# Fitting an antibody to a bacterial NIPSNAP protein

Let's begin with a tryptophan, set in a helix of our target, a bacterial NIPSNAP domain-containing protein. Around it, helices, strands and a loop formed the site for an antibody Fv. Every structure and outcome you'll meet was computed, and none was measured.

Our target: MYVSRLLFHTIPGKTGEVEKELKKLRDMVMTAGGNHARVLHTHFASLGAADAVFEQEAPDLQTLEQQIHQLTNSQEFQSWSYRMSSLLTQSPKREVYIINE

Our starting antibody: VH: EVQLQESGPSLVKPSQTLSLTCSVTGDSFKMNLWSWIRKFPGNKLEYMGYISFFDDIYYHPSLKSRISITRDTSKNQYYLQLNSVTTEDTATYYCARYFMEYWGQGTSVTVSS VL: DIVLTQSPATLSVTPGDSVSLSCRASQSVGNNLHWYQQKSHESPRLLIKYTSQLFSGIPSRFSGSGSGTDFTLSINSVETEDFGMYFCQQSSSRPYTFGGGTKLEIK

Backbone model:
Amino acid sequence: MYVSRLLFHTIPGKTGEVEKELKKLRDMVMTAGGNHARVLHTHFASLGAADAVFEQEAPDLQTLEQQIHQLTNSQEFQSWSYRMSSLLTQSPKREVYIINE
Amino acid sequence: EVQLQESGPSLVKPSQTLSLTCSVTGDSFKMNLWSWIRKFPGNKLEYMGYISFFDDIYYHPSLKSRISITRDTSKNQYYLQLNSVTTEDTATYYCARYFMEYWGQGTSVTVSS
Amino acid sequence: DIVLTQSPATLSVTPGDSVSLSCRASQSVGNNLHWYQQKSHESPRLLIKYTSQLFSGIPSRFSGSGSGTDFTLSINSVETEDFGMYFCQQSSSRPYTFGGGTKLEIK
């Protein structure tokens, strides 16, 4: 089981707008067959941590890649991506974790 | 207002690596999908692949063994490397923002000994 | 791979004529069919996205229609600036593919 995270660094005062857009991304992921997507607001963290996080689970990397490719081909995702450009200080960073149980 | 500009060599010898740079102006490079397209002699267009704002990568299957698309967000640049070129790789190369509403001017590359 | 077949290959017209350019897909692409113009020594320019959505800044004399496998780009009253190549492109299935193009030229 894998956990994928997108780490967002927001323009001051724009974190609320980013989180609204991430909830739309969650809906898109769930519609495209994704699983267990969550929007996280950073409450406490180390210096340099993201202001918001989009989290998604997948059973394997092939499934995650297929979900991402289906999502990125949609008109809704492309419109969402355009809106996000003005809200962030940098590109979102991507991290993928293996659940080690 | 998004502008894209290709740069790189206009002449490459067979078996060498073709390396191109796309420089992007404007605020949109932090997001979106960033593509390479080429146009062969005879007006045939080929979509080569993309790199996304979160480093998701897609390559055309016929190129997969010899293509690399990478980016450097600190420079607002993304790159094409095409290994082991032949004369069949002679084309005009374009960078474009997907949905391909913004294109660079294109750079003509000739593969010749 | 989805093959896009454009017809005619060349269309010779007088400014003021109205024209239709055809694009046929080897399998359904839904509405994921887009149209580009490329003039000599220029980069391609997006005209129509998703079959019928006119891109910002494109003159209203351009329109798109169709669905599934059969698509049409229409130009109402061709202007001298409209001469050049026209390509359709599909984004329904990877690899994304382009049609072979239609050359619109002055008669």

Numbering runs sequentially along each chain. I'll call antibody residues heavy or light, and all others are the target's. Each mutant was made from the best design so far, the parent sequence.

## Mutant 1

The predicted affinity conferred by heavy K30I + F53P + D55S + F99P exceeded that of the parent sequence. Heavy Ile30 gave up the lysine's hydrogen bonds to the Ser85 and Leu88 backbones, lying against Leu88, Gln90 and Ser91. Heavy Pro53 largely withdrew from Phe77 and Pro92, while heavy Phe54 picked up both, plus our tryptophan, Trp80. Perhaps removing one ring let its neighbor settle into this hydrophobic patch.

Heavy Pro99 leaned on Gln78, and heavy Ser55 made no lasting contact. We can't divide the credit, and all four mutations went forward.

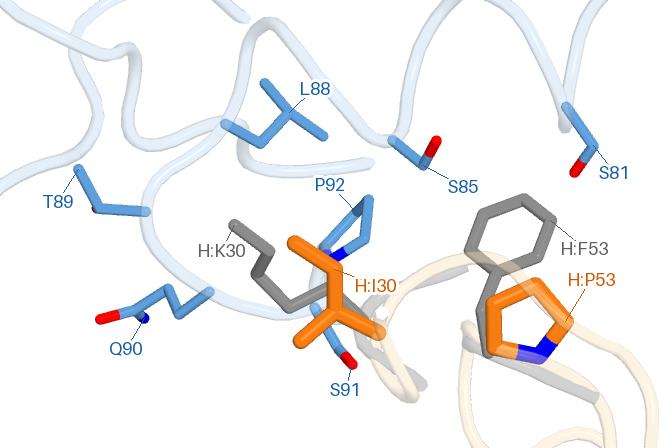
Heavy K30I + F53P near Leu88, Gln90 and Pro92, with old side chains gray, new ones orange and target residues blue. Only one of the repeated predictions is pictured each time, with dashes for its possible hydrogen bonds; the text counts only contacts that most of the models share.

## Mutant 2

Predicted binding by the heavy I30T + light Q53S mutant fell far behind the parent's. Heavy Ile30 had rested along the Leu88 loop, and light Gln53 had hydrogen-bonded to Gln75. Threonine offers less hydrophobic surface and serine less reach, but without a reliable pose, that explanation remained a guess.

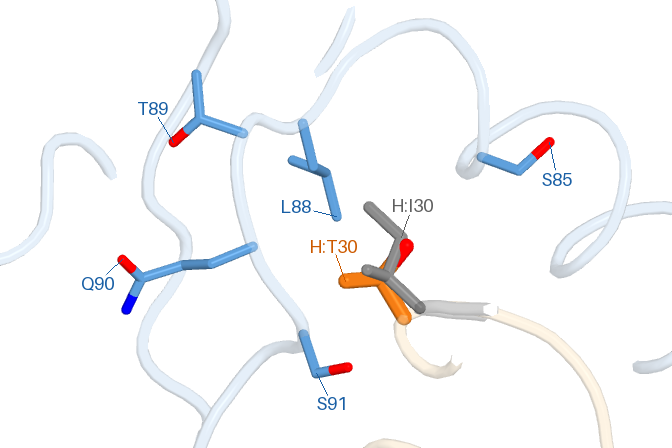
Heavy I30T overlaid on the parent's pose, near Leu88, Gln90 and Ser91.

## Mutant 3

Applied to the parent sequence, heavy Y50H + heavy F54M + light Y50T was predicted to be highly detrimental to binding. No convincing pose emerged. Heavy Tyr50 had only grazed Thr72, but heavy Phe54 had nestled among Leu6, Phe77, Trp80 and Pro92, and light Tyr50 had engaged Gln75 and Gln78. Losing those last two rings may have been costly.

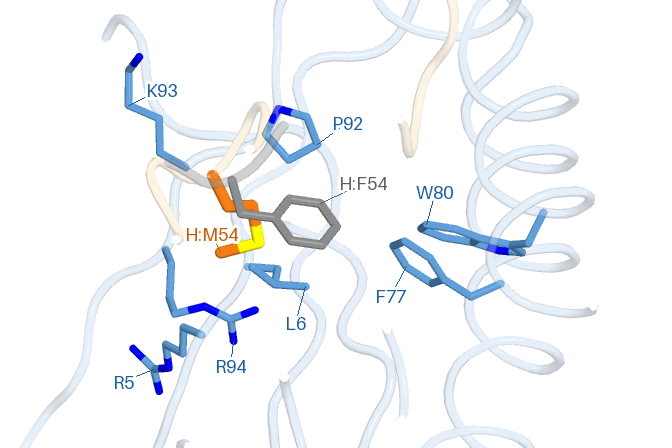
Heavy F54M overlaid on the parent's pose, among Leu6, Phe77, Trp80 and Pro92.

## Mutant 4

After heavy N32R + heavy S52N + light S91T, modelled binding was better than the parent's. Heavy Asn32 had held no steady contact in the parent, whereas the longer arginine reached Tyr82, and arginine's flat, charged end often suits aromatic rings. Heavy Asn52 brushed Ile68 and Thr72, and light Thr91 kept its backbone hydrogen bond to Asn73. None was tested alone, and all three were kept.

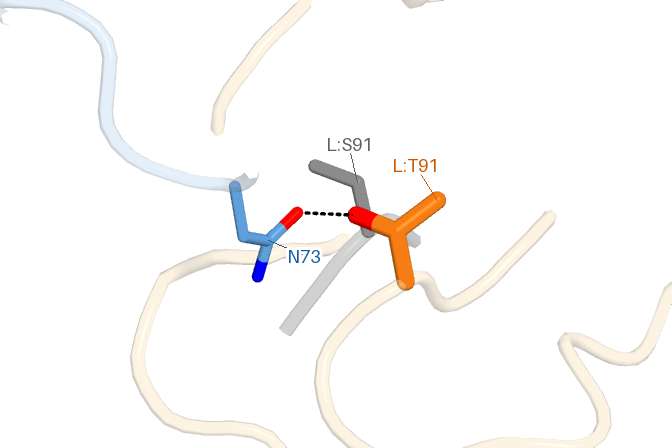
Light S91T beside Asn73.

## Mutant 5

Per the model, heavy M31Y + heavy F54M + heavy Y98L + light Y96H probably impaired recognition severely. Heavy Met31 had lain against Met84 and Pro92, and heavy Phe54 against Trp80, while heavy Tyr98 and light Tyr96 had hydrogen-bonded to Asn73 and His69, respectively. Now the antibody sat elsewhere, with heavy Tyr31 on His36 and heavy Met54 on Arg26. Presumably too many anchors went at once.

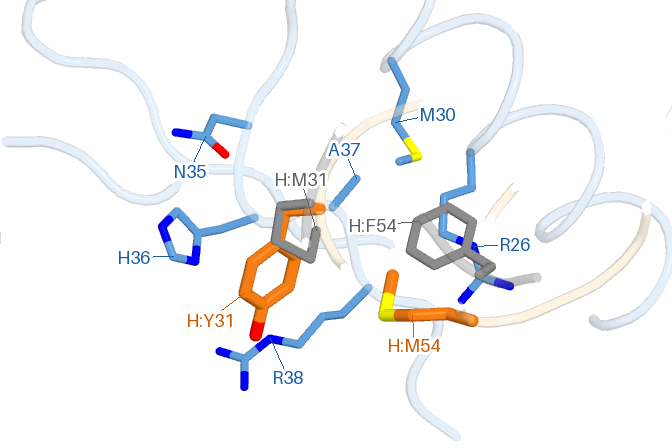
Heavy M31Y + F54M near Arg26 and His36, with the parent overlaid on the new pose.

## Mutant 6

The computed affinity with heavy Y98F + light Y50F + light R94A roughly equalled that of the parent sequence, which was retained. The phenylalanines preserved packing on Gln78 and Gln75, but the heavy Tyr98 hydrogen bond to Asn73 and the light Arg94 salt bridge to Glu65 disappeared. Those polar links were apparently dispensable, or offset by new contacts, such as heavy Tyr50 replacing light Tyr96 at His69.

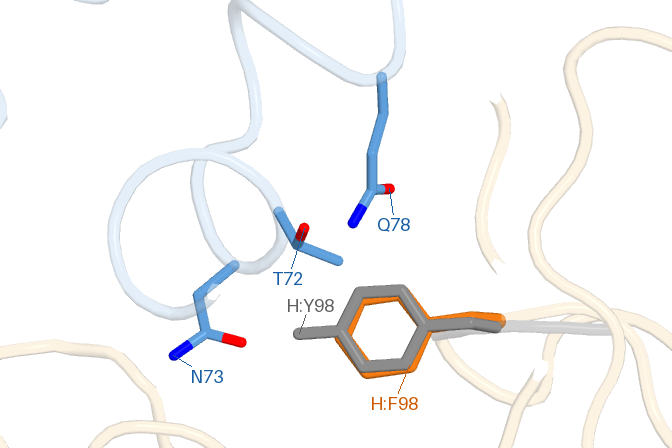
Heavy Y98F near Thr72, Asn73 and Gln78.

## Mutant 7

Predicted binding by the heavy N52Q + light T91V + light S92N mutant trailed the parent's badly. Yet light Val91 kept the backbone bond to Asn73, and heavy Gln52 and light Asn92 skimmed the target much as their predecessors had. The contacts didn't explain this loss.

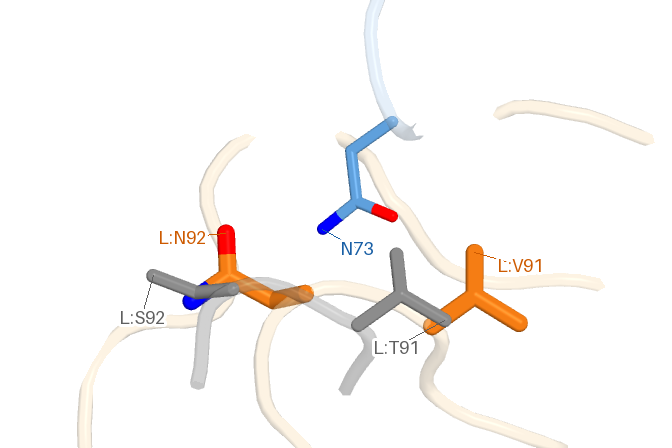
Light T91V + S92N beside Asn73.

## Mutant 8

In this antibody, heavy F29I + light T51A was predicted to benefit binding. Neither position had made steady contact, and afterward heavy Ile29 merely brushed Ser91. But heavy Ile30 gained packing on Ser85, and heavy Pro53 on Phe77, so the effect may have come indirectly, through loop shape. Both mutations joined the parent sequence.

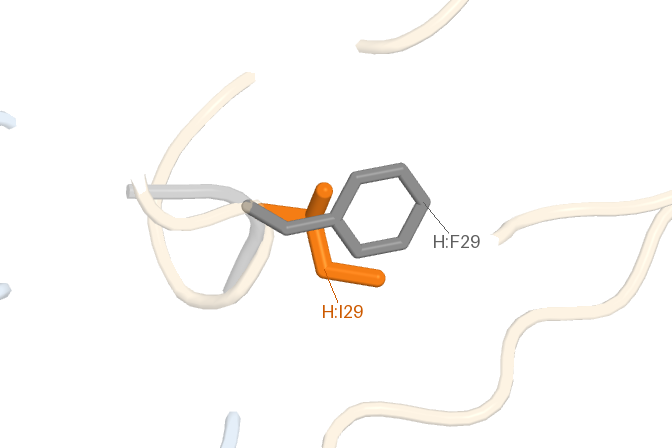
Heavy F29I, with no target residue near enough to draw.

## Mutant 9

After heavy M31Q + D56A, expected binding was far worse than the parent's, with no dependable pose. Heavy Met31 had tucked against Trp80, Met84, Leu88 and Pro92, greasy surroundings that probably suited a polar amide poorly. Alanine also removed the charge that had paired heavy Asp56 with target Arg94. Either could have mattered.

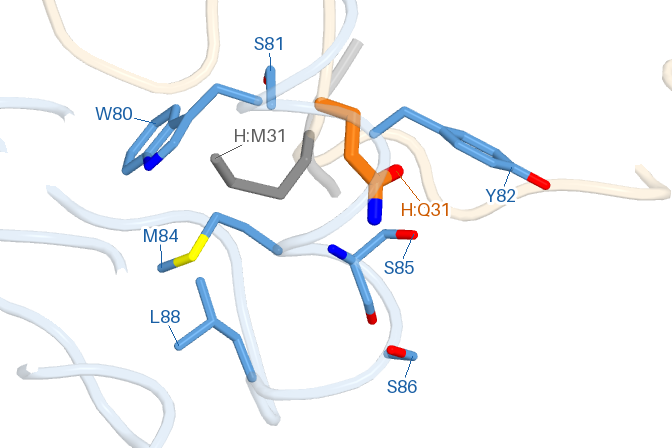
Heavy M31Q overlaid on the parent's pose, near Trp80, Met84 and Leu88.

## Mutant 10

According to the model, heavy D27K + light Y50L + light T91D + light Y96W probably weakened recognition greatly. Heavy Lys27 settled against Tyr82, but light Leu50 lost the tyrosine's hold on Gln75 and Gln78. Light Asp91 switched its backbone bond from Asn73 to His69, and light Trp96 touched His69 without the former hydrogen bond. The light chain's grip seemed to have suffered.

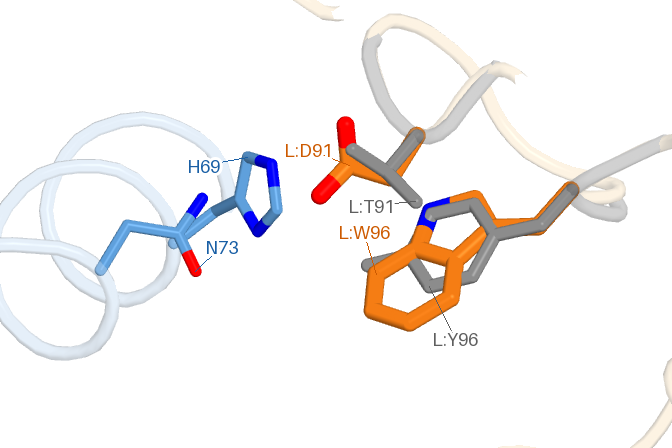
Light T91D + Y96W near His69 and Asn73, with the parent overlaid on the new pose.

## Mutant 11

The predicted affinity conferred by heavy I30H + light R94T fell below the parent's. Heavy His30 hydrogen-bonded to the Ser85 backbone but let go of Leu88 and Gln90, while light Thr94 lost Glu65 and His69. Since mutant 6 had tolerated losing that arginine, I'd suspect the histidine, though it wasn't isolated.

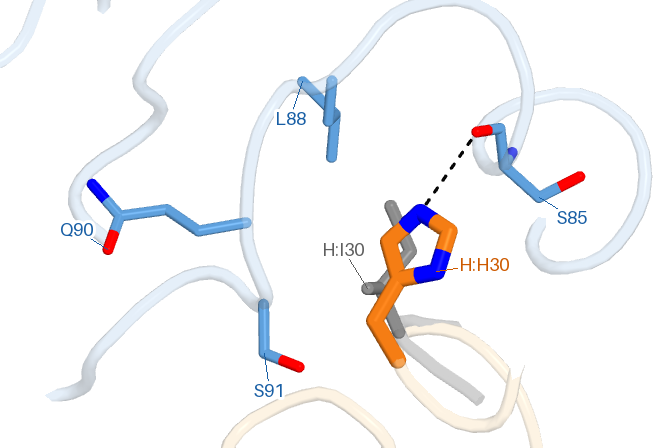
Heavy I30H near Ser85, Leu88, Gln90 and Ser91.

## Mutant 12

Modelled binding by the heavy I30K + heavy P53F + heavy S55D + light Y96R mutant lagged far behind the parent's, and its placement was uncertain. The heavy mutations restored starting residues, replacing those that had packed against Leu88 and Phe77 and bonded to the Pro92 backbone. Light Arg96 removed a ring from beside His69, possibly compounding the damage.

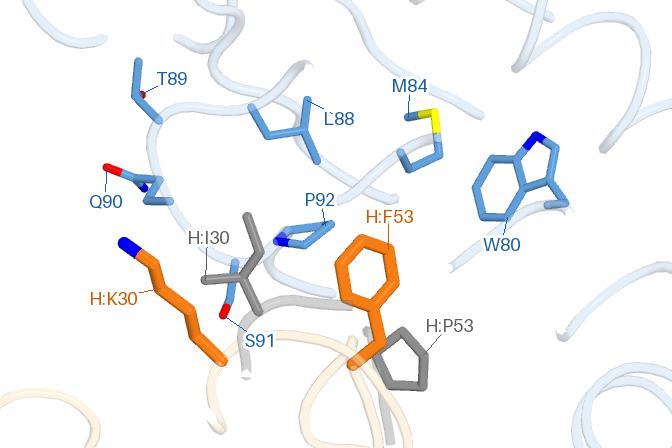
Heavy I30K + P53F near Trp80, Leu88 and Pro92.

## Mutant 13

Applied to the parent sequence, heavy N52L + light Y50D was predicted to be very harmful to binding. Heavy Leu52 made firmer contact with Thr72, but light Asp50 held neither Gln75 nor Gln78. A short, charged side chain probably couldn't replace a broad ring against those glutamines.

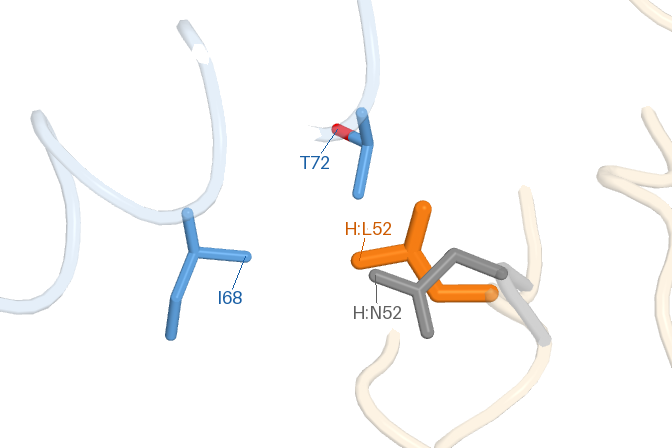
Heavy N52L near Ile68 and Thr72.

## Mutant 14

After heavy P99G + light T91F, computed binding was worse than the parent's. Heavy Gly99 lost a faint contact with Gln78, and light Tyr50 lost its hydrogen bond there, although light Phe91 kept the backbone bond to Asn73. Glycine may have loosened the loop, or phenylalanine crowded its neighbors.

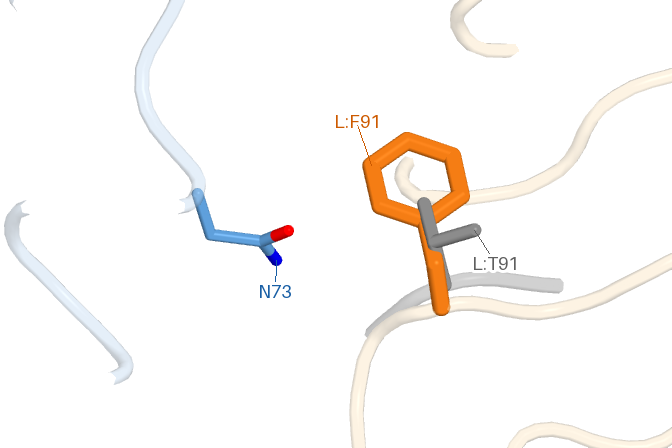
Light T91F beside Asn73.

## Mutant 15

Per the model, light T91A + Y96P probably impaired recognition. Light Ala91 moved its backbone bond from Asn73 to His69, which light Pro96 scarcely reached, lacking tyrosine's aromatic ring and hydroxyl. Heavy Tyr50 picked up a bond to His69, apparently without making up the difference.

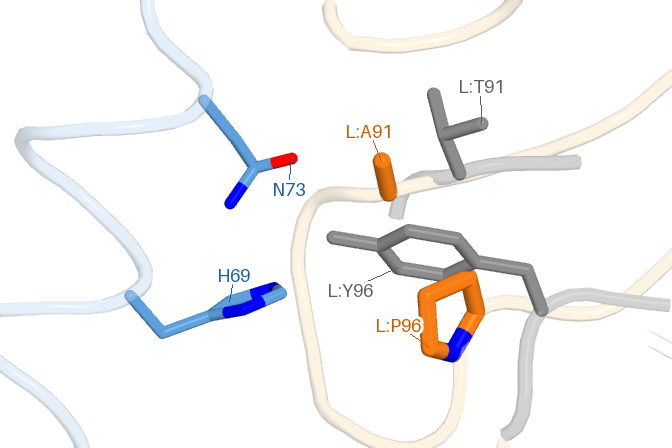
Light T91A + Y96P near His69 and Asn73.

## Mutant 16

The expected affinity with heavy F54V + heavy D56T + light Y50W fell far short of the parent's. With no trustworthy pose, we can only infer why. Valine may have underfilled the Trp80 patch, threonine couldn't form the salt bridge to target Arg94, and tryptophan may have been too bulky beside Gln75.

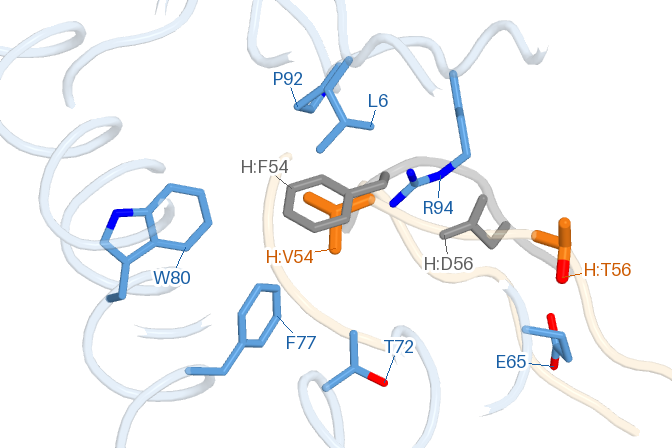
Heavy F54V + D56T near target Phe77, Trp80 and Arg94.

## What this target wants

So where did we end up? Mutant 8, which also carried the mutations of mutants 1 and 4, was best overall. It was predicted to bind far better than the start, with a confidently modelled interface.

Its sequence: VH: EVQLQESGPSLVKPSQTLSLTCSVTGDSIIMRLWSWIRKFPGNKLEYMGYINPFSDIYYHPSLKSRISITRDTSKNQYYLQLNSVTTEDTATYYCARYPMEYWGQGTSVTVSS VL: DIVLTQSPATLSVTPGDSVSLSCRASQSVGNNLHWYQQKSHESPRLLIKYASQLFSGIPSRFSGSGSGTDFTLSINSVETEDFGMYFCQQTSSRPYTFGGGTKLEIK

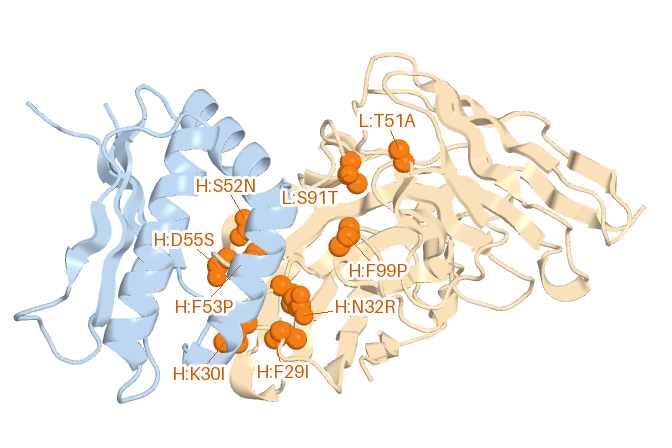
The final complex, with the target pale blue, the antibody pale orange and side chains changed from the start as orange spheres.

The predictions favored a hydrophobic center: heavy Met31 and heavy Phe54 against Trp80 and Pro92, compact heavy Pro53 beside Phe77, and heavy Ile30 along the Leu88 loop. Around it, the best design placed heavy Arg32 on Tyr82, acidic heavy Asp56 against target Arg94, and a ring at heavy 98 on Gln78.

In the light chain, they favored tyrosine or phenylalanine at 50 against Gln75, threonine at 91 by Asn73, and tyrosine at 96 on His69. The salt bridge to Glu65 looked negotiable.

Remember that mutations always came in groups, so these preferences are inferences. With that caution, the predictions argued against making heavy 30 or 31 more polar, removing the ring at heavy 54 or light 50, or replacing light Thr91 or light Tyr96.